Mutating a minibinder against a Mut7-C RNAse domain

A lone tryptophan, the only one in its chain, sits on a loop of our target, a Mut7-C RNAse domain-containing protein from unclassified candidate division Zixibacteria. Facing this protein is a helical minibinder of 70 residues.

Target sequence: MKFICDDNLGKLAKYLRVLGYDTLFKSEIEDSELLRIALSDTRIILSRDSKLKTLKSADKIVLIRFYDPVEQLQQVFRELELKPQKNKSFTRCLDCNTELVEISKERCKQRIPPYVFKTQERFLHCGSCDKIFWAGTHVERLFEKLKRFIPD

Starting binder: MDELDDLIMAGFGFMSEGMDKEEVEEKLRAEFQEWLSENEDELDEEQLEEARREFESALRFILFIEKMFK

A model of the two together, with the target as the first chain:
């Protein structure tokens, strides 16, 4: 099952990708282009725009009724009766939706902090954006990012 | 904000290491509180509230996924 999210659902798209769902996110997309992509690529539209529900393809549209991304995800799972599978999680890049490929920790040793290399077992690579992902202590990266957004 | 990516990955890492959800939540909250105390002088009130909101959203996602896989 594949999805396309409109420009208000970027976090929902990211969460669906974490769970292994092929999910496009298109910021600033016209409704007609959104419908075209969804029909041509067999995707369910996730949108907060109630006007889309009046279209002939309404049964391929989930009208998202929440602002909180977790509640949005719960709605999608409930309405579509989805059962996420643990073995599909972390199989897609959160940023670009490309399928991730496992990479040996030795091959990425020079690209990751030494602490991460010593403490983590599994590493994944996105061939499109060239990012390396690991399940584990990403909190240092998160907090360094937040620090960089502190006033110039 | 893309800061959620790193928190999401940390949460799944802790769970894959066998921590139960209470241990994961406690660990993540403790690390977030340490980060807040290290940075509170450099953030205004709006930035602090945004950081808390982003953290709570990510934490809810992590705990929701743990529930779904049990």

Every structure and outcome here is a prediction, with no experiment behind it. All mutations are in the binder, and each mutant is made from, and compared with, the best design so far, which we call the incumbent.

1. Problem: The starting binder has no reliable pose, so we cannot say what its residues touch. Is p.Phe14Met + p.Ala58Phe, in helices 1 and 3, harmful or helpful? Solution: Neither, the prediction suggests. Met14 rests against target Thr137 and Val139, while Phe58 finds no lasting partner. The incumbent stays.

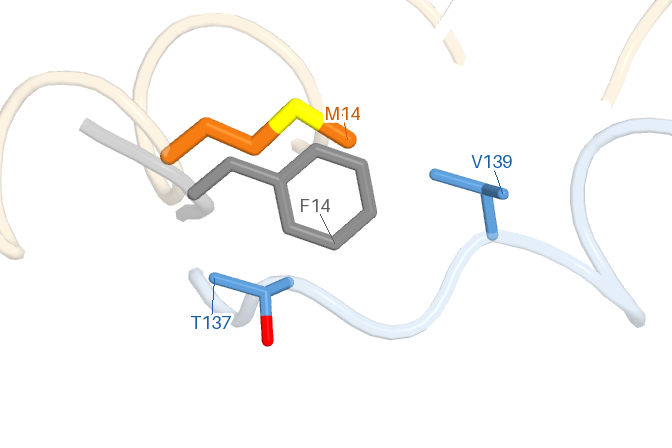
The p.Phe14Met site beside target Thr137 and Val139, with the old side chain gray, the new one orange and target residues blue. Only one of the repeated predictions is pictured each time, with dashes for its possible hydrogen bonds; only those that persist from model to model count as bonds in the text.

2. Problem: Two aromatic rings in helix 3, their partners unknown, give way to smaller aliphatic groups. Is p.Phe61Leu + p.Phe64Val a stronger binder than the incumbent? Solution: No, it is predicted to be weaker, and it too lacks a trustworthy pose. Lost hydrophobic surface may be the cause, but we cannot apportion it between the mutations.

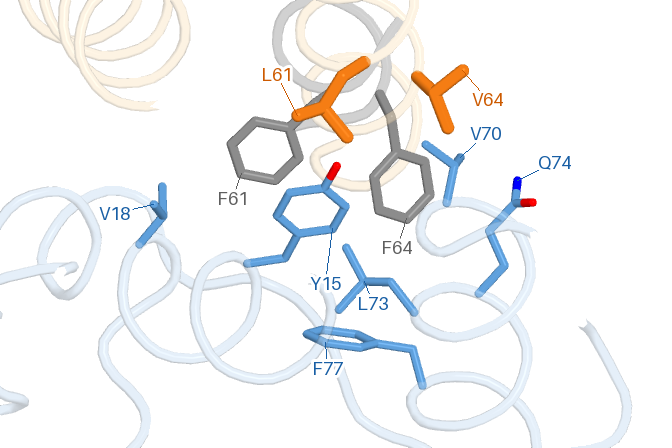
p.Phe61Leu + p.Phe64Val, with target Tyr15, Val18, Val70, Leu73, Gln74 and Phe77.

3. Problem: Met9, in helix 1, has no established contacts. What is the verdict on p.Met9Asn, which substitutes a short polar amide? Solution: Neutral, with computed binding about unchanged. The placement remains uncertain, so we learn little about this position.

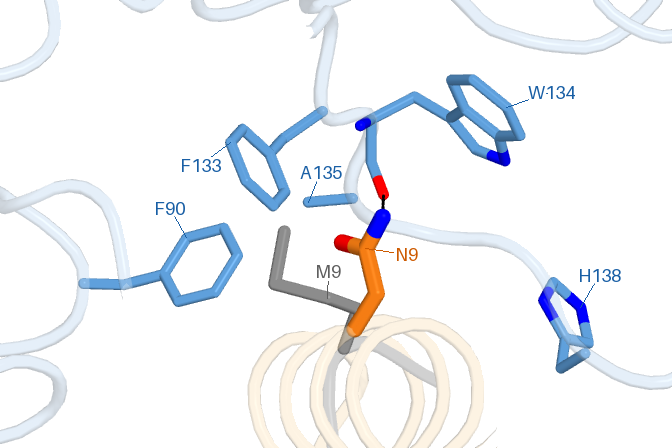
p.Met9Asn, with target Phe90, Phe133 and Trp134.

4. Problem: Glu42, in helix 2, likewise has no known partner. Could you tell me whether p.Glu42Gln, which removes a charge while keeping the shape, improves affinity? Solution: No, predicted affinity holds roughly steady, and no dependable pose emerges.

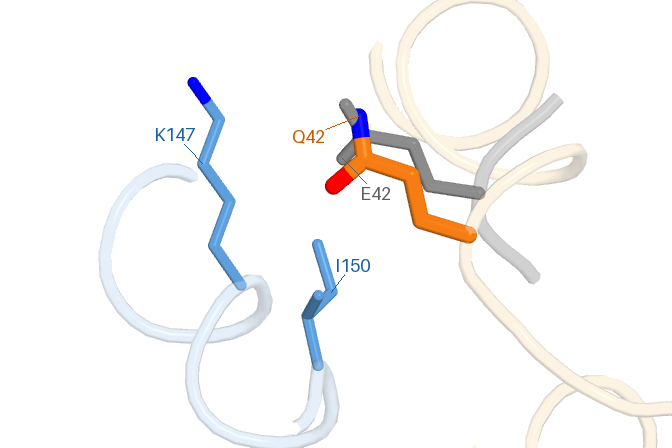
p.Glu42Gln, with target Lys147 and Ile150.

5. Problem: Helix 2 loses a charge, and helix 3 trades two phenylalanines for more polar residues, all at positions with unknown contacts. Is binding impaired by p.Glu31Gln + p.Phe61Arg + p.Phe69His? Solution: Yes, in the model it is, and the pose is still unresolved. Both mutants that replace Phe61 fare worse, which hints that its ring matters, though neither changes it alone.

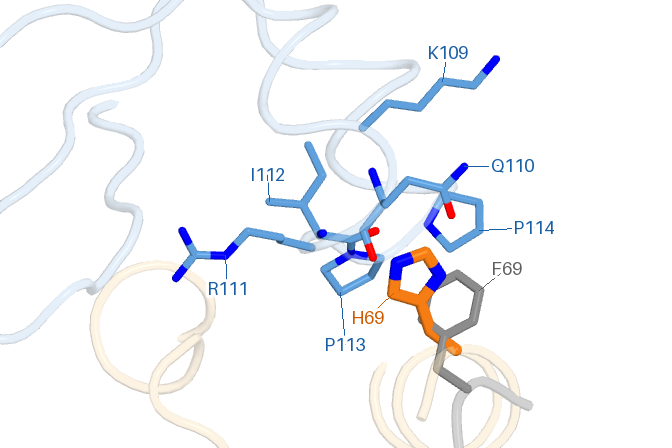
p.Phe69His, with the old binder overlaid on the new pose near target Arg111, Ile112, Pro113 and Pro114.

6. Problem: Take the still unplaced Phe69, near the end of helix 3, and add a hydroxyl. Can p.Phe69Tyr out-bind the incumbent? Solution: No, the prediction is roughly a tie. The hydroxyl is apparently not enough to settle the binder on the target.

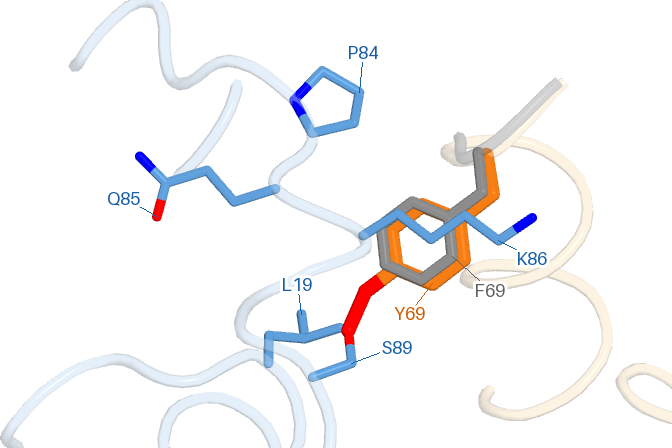
p.Phe69Tyr, with target Leu19, Pro84, Gln85, Lys86 and Ser89.

7. Problem: Phe64 in helix 3 has no partner we can name yet. Is p.Phe64Leu harmful or helpful? Solution: Neither, by computation. Leu64 lies against target Val70 and Gln74, so a smaller hydrophobic side chain seems acceptable here. We keep the incumbent.

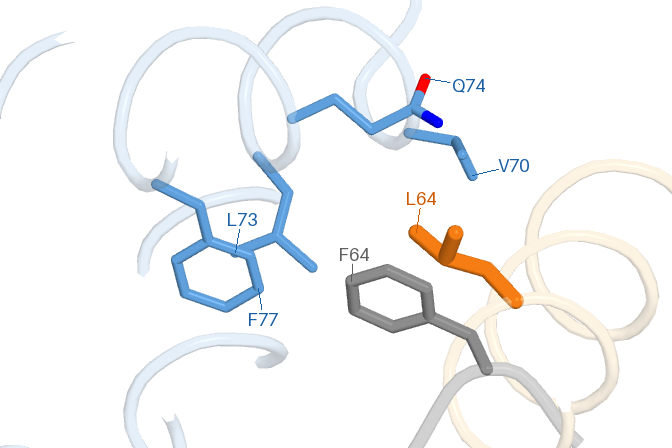
p.Phe64Leu, with target Val70, Leu73, Gln74 and Phe77.

8. Problem: Leu28 sits in helix 2, its contacts undetermined. Is p.Leu28Val a stronger binder than the incumbent? Solution: No, it is expected to be weaker. There is no credible interface to explain why, but valine is smaller and favors helices less, so the binder's own fold may suffer.

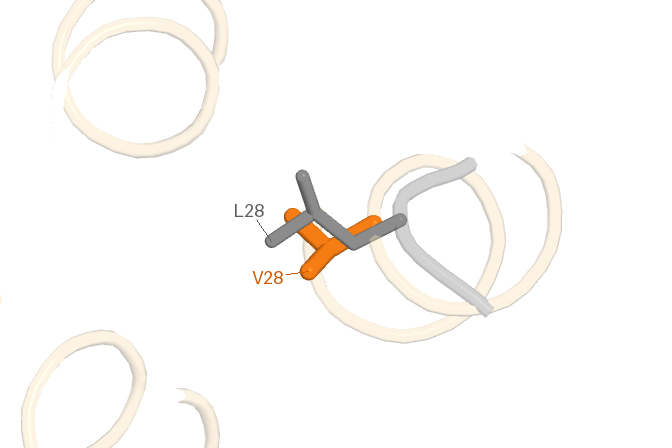
p.Leu28Val, with the old binder overlaid on the new pose and no target residue near enough to draw.

9. Problem: Return to Phe69 in helix 3, still without defined contacts. What is the verdict on p.Phe69Trp? Solution: Favorable: predicted binding improves, and this mutant becomes the incumbent. Trp69 lies against target Pro84, Lys86 and Ser89. Since tyrosine makes little difference, aromatic character alone seems insufficient; the broader indole probably covers this loop better.

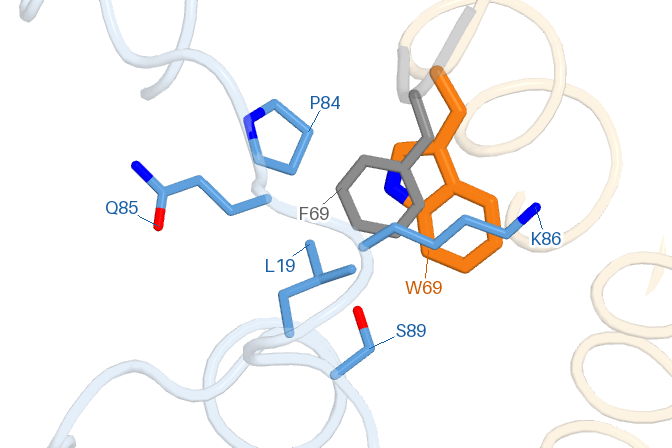
p.Phe69Trp, with target Leu19, Pro84, Gln85, Lys86 and Ser89.

10. Problem: In helix 1, Met9 now rests on target Phe90 and Phe133, and Ser16 grazes target Lys86. Would you tell me whether p.Met9Gln + p.Ser16Phe improves affinity? Solution: Yes, modelled affinity rises, and both are carried forward. Gln9 retains the methionine's partners and adds target Trp134, hydrogen bonding to its backbone, while Phe16 leans on Lys86. The binder shifts: its Phe12 gains target Leu19 and Ser89, its Met68 gains target Phe77, and its Trp69 leaves Ser89. Glutamine may supply reach that asparagine lacks, but the backgrounds differ, and Phe16 could equally be responsible.

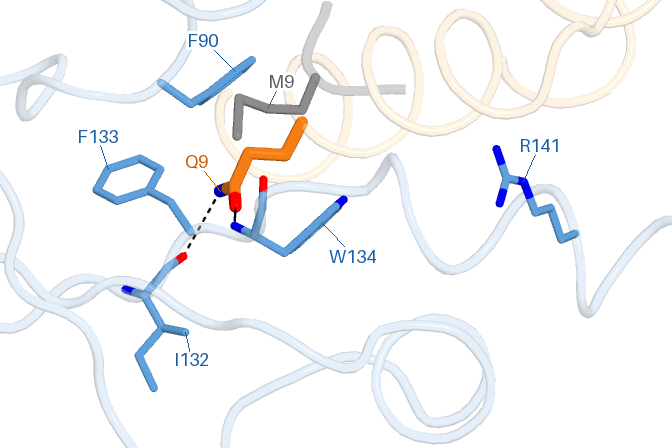
p.Met9Gln, with target Phe90, Phe133 and Trp134.

11. Problem: Also in helix 1, Asp6 brushes target Trp134, and Glu17 lies against target Glu140. Is binding impaired by p.Asp6Phe + p.Glu17Ala? Solution: Not at all; it is predicted to be enhanced, and the pair joins the incumbent. Neither new side chain holds a target contact, but binder Asp2 gains a salt bridge to target Lys14, and the backbone of binder Ser57 hydrogen bonds to target Tyr15. Relieving repulsion between the glutamates is a plausible reason, although p.Glu17Ala is not tested alone.

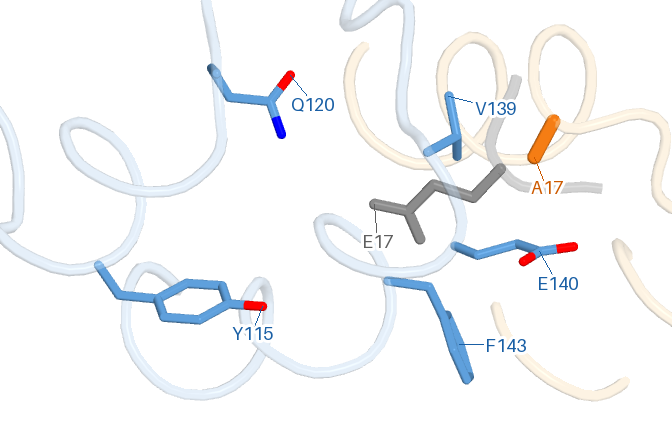
p.Glu17Ala, with target Val139, Glu140 and Phe143.

12. Problem: Ser57, in helix 3, hydrogen bonds to target Tyr15 through both side chain and backbone. Can p.Ser57Leu out-bind the incumbent? Solution: Yes, the model says it can, so it takes over. Leu57 nestles among target Lys11, Tyr15, Pro69 and Val70. Elsewhere, binder Trp69 firms up against target Pro84, while binder Met68 loses target Phe77. Filling this largely nonpolar hollow seems worth more than the hydrogen bonds given up.

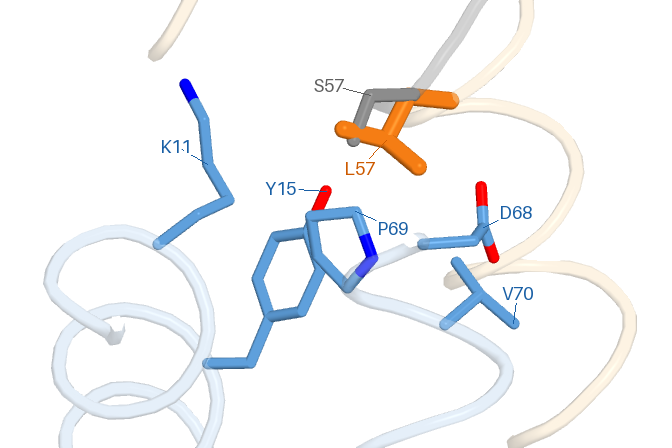
p.Ser57Leu, with target Lys11, Tyr15, Pro69 and Val70.

13. Problem: Loop residue Glu3 and helix 2's Ala30 have no persistent target contacts, while Ile65 in helix 3 touches target Leu19. Is p.Glu3Ser + p.Ala30Gly + p.Ile65Met harmful or helpful? Solution: Helpful, according to the prediction, and all three are kept. Ser3 and Gly30 remain uninvolved, but Met65 spans target Leu19, Phe77 and Pro84. Binder Phe16, Phe64 and Met68 pick up target Ser89, Val70 and Phe77 respectively, as binder Arg60 leaves Val70. Methionine's flexible reach is the likeliest explanation, though it is not isolated.

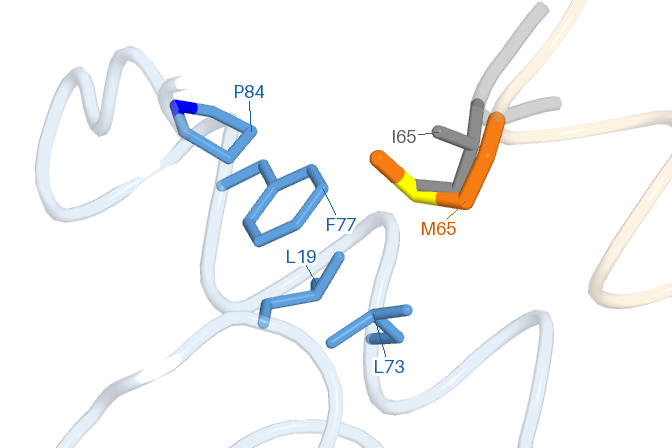
p.Ile65Met, with target Leu19, Leu73, Phe77 and Pro84.

14. Problem: Lys27, in helix 2, only skims target Arg141. Is p.Lys27Ile a stronger binder than the incumbent? Solution: No, it is computed to be weaker and is set aside. Ile27 finds no stable partner. Binder Phe14 gains target Phe143 and Leu146, while binder Ile8 loses target Val18. These contacts offer no clear explanation.

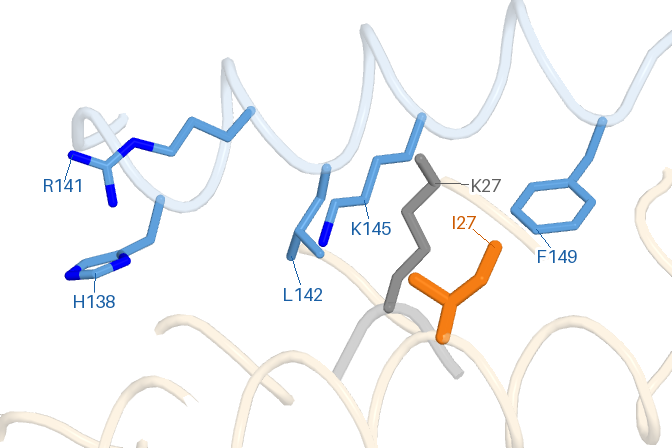
p.Lys27Ile, with target His138, Arg141, Leu142 and Lys145.

15. Problem: Phe64 in helix 3 now covers target Val70, Leu73, Gln74 and Phe77. What is the verdict on p.Phe64Leu in this setting? Solution: Neutral again, with predicted binding about the same. Leu64 keeps only Val70 and Gln74, and binder Arg60 returns to Val70. The ring's extra reach appears dispensable, but the incumbent stays.

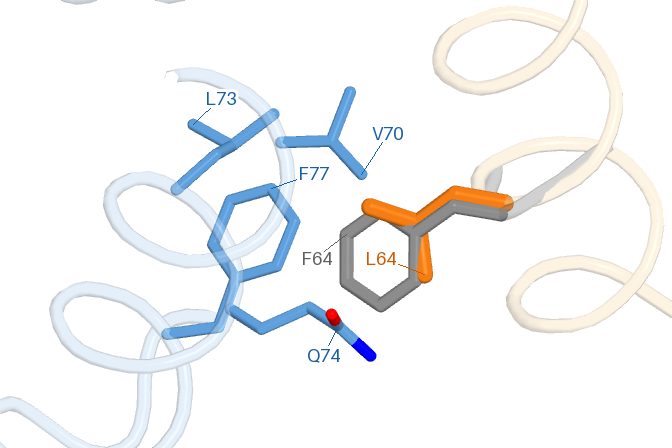
p.Phe64Leu, with target Val70, Leu73, Gln74 and Phe77.

16. Problem: Binder Met19, in a loop, has no regular target contact, and Lys27 in helix 2 still skims target Arg141. Can you tell me whether p.Met19Ala + p.Lys27Ile improves affinity? Solution: No, predicted affinity drops, and neither is kept. The pose moves, with Ala19 grazing target Phe143, Ile27 meeting target Leu142 and Leu146, and binder Phe14 reaching all of these. Isoleucine at 27 thus accompanies a loss with or without contacts of its own. Perhaps it suits the binder's helix less well than lysine does.

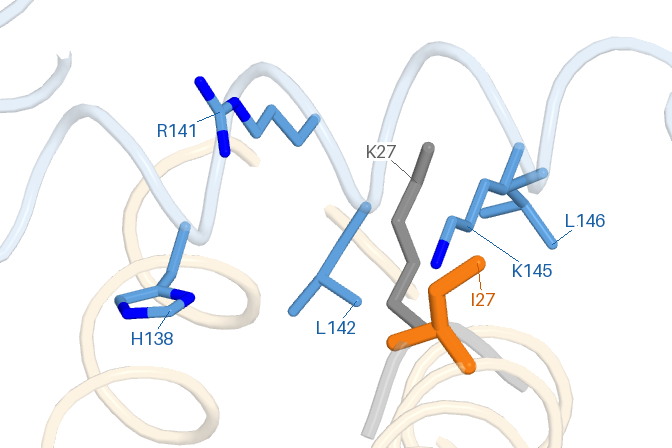
p.Lys27Ile, with target Arg141, Leu142, Lys145 and Leu146.

17. Problem: Phe12, in helix 1, sits among target Val18, Leu19, Ser89 and Phe90. Is binding impaired by p.Phe12Trp? Solution: Yes, severely so in the prediction, and the incumbent stays. Trp12 keeps only Phe90 and adds target Ala135. As the binder shifts, its Phe16, Phe64 and Met65 lose target Ser89, Val70 and Phe77 respectively, and fresh contacts from binder Arg60, Met65 and Trp69 do not compensate. The indole is probably too large for this pocket.

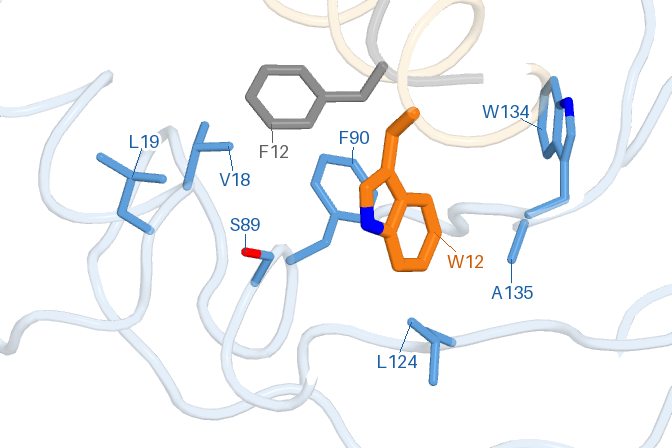
p.Phe12Trp, with target Val18, Leu19, Ser89, Phe90 and Ala135.

The best design overall is mutant 13, which accumulates the mutations of mutants 9 through 13. Its modelled interface is confident, and it is predicted to bind far better than the start.

Final binder: MDSLDFLIQAGFGFMFAGMDKEEVEEKLRGEFQEWLSENEDELDEEQLEEARREFELALRFILFMEKMWK

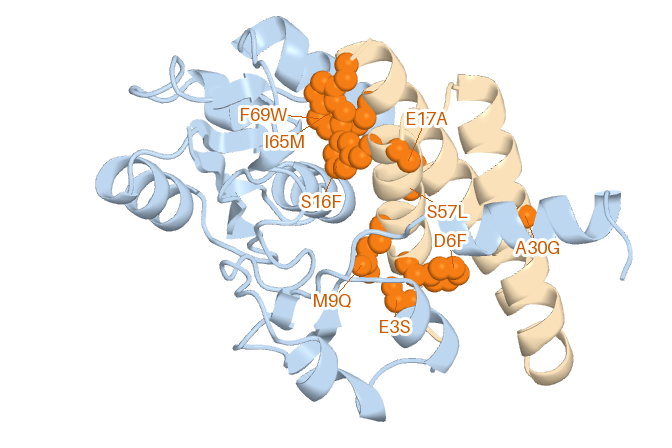
The final complex, with the target pale blue, the binder pale orange and side chains that differ from the start as orange spheres.

So what does this target want? The predictions favor hydrophobic coverage of its Tyr15, Val18, Leu19, Val70, Leu73 and Phe77 by binder helices 1 and 3. Helix 1 contributes Ile8 and a snugly fitting Phe12, with Phe16 against target Lys86 and Ser89, and Gln9 bonding to the backbone of target Trp134. Helix 3 contributes leucine at 57, phenylalanine at 61, phenylalanine or leucine at 64, and flexible methionines at 65 and 68. Tryptophan is preferred at 69, where it covers the target loop from Pro84 to Lys86 and hydrogen bonds to the Pro84 backbone.

Around this core, the model pairs opposite charges, though none of these pairs is tested alone: binder Asp5 with target Lys14, binder Glu31 and Glu34 with target Arg141, binder Glu54 with target Lys11, and binder Arg60 with target Asp68.

The predictions argue against tryptophan at binder position 12, isoleucine at 27 and valine at 28. More tentatively, they discourage replacing Phe61 or keeping an acid at 17, beside target Glu140. Above all, they favor a side chain sized to its spot: the same change from phenylalanine to tryptophan gives a computed gain at 69 and a large computed loss at 12.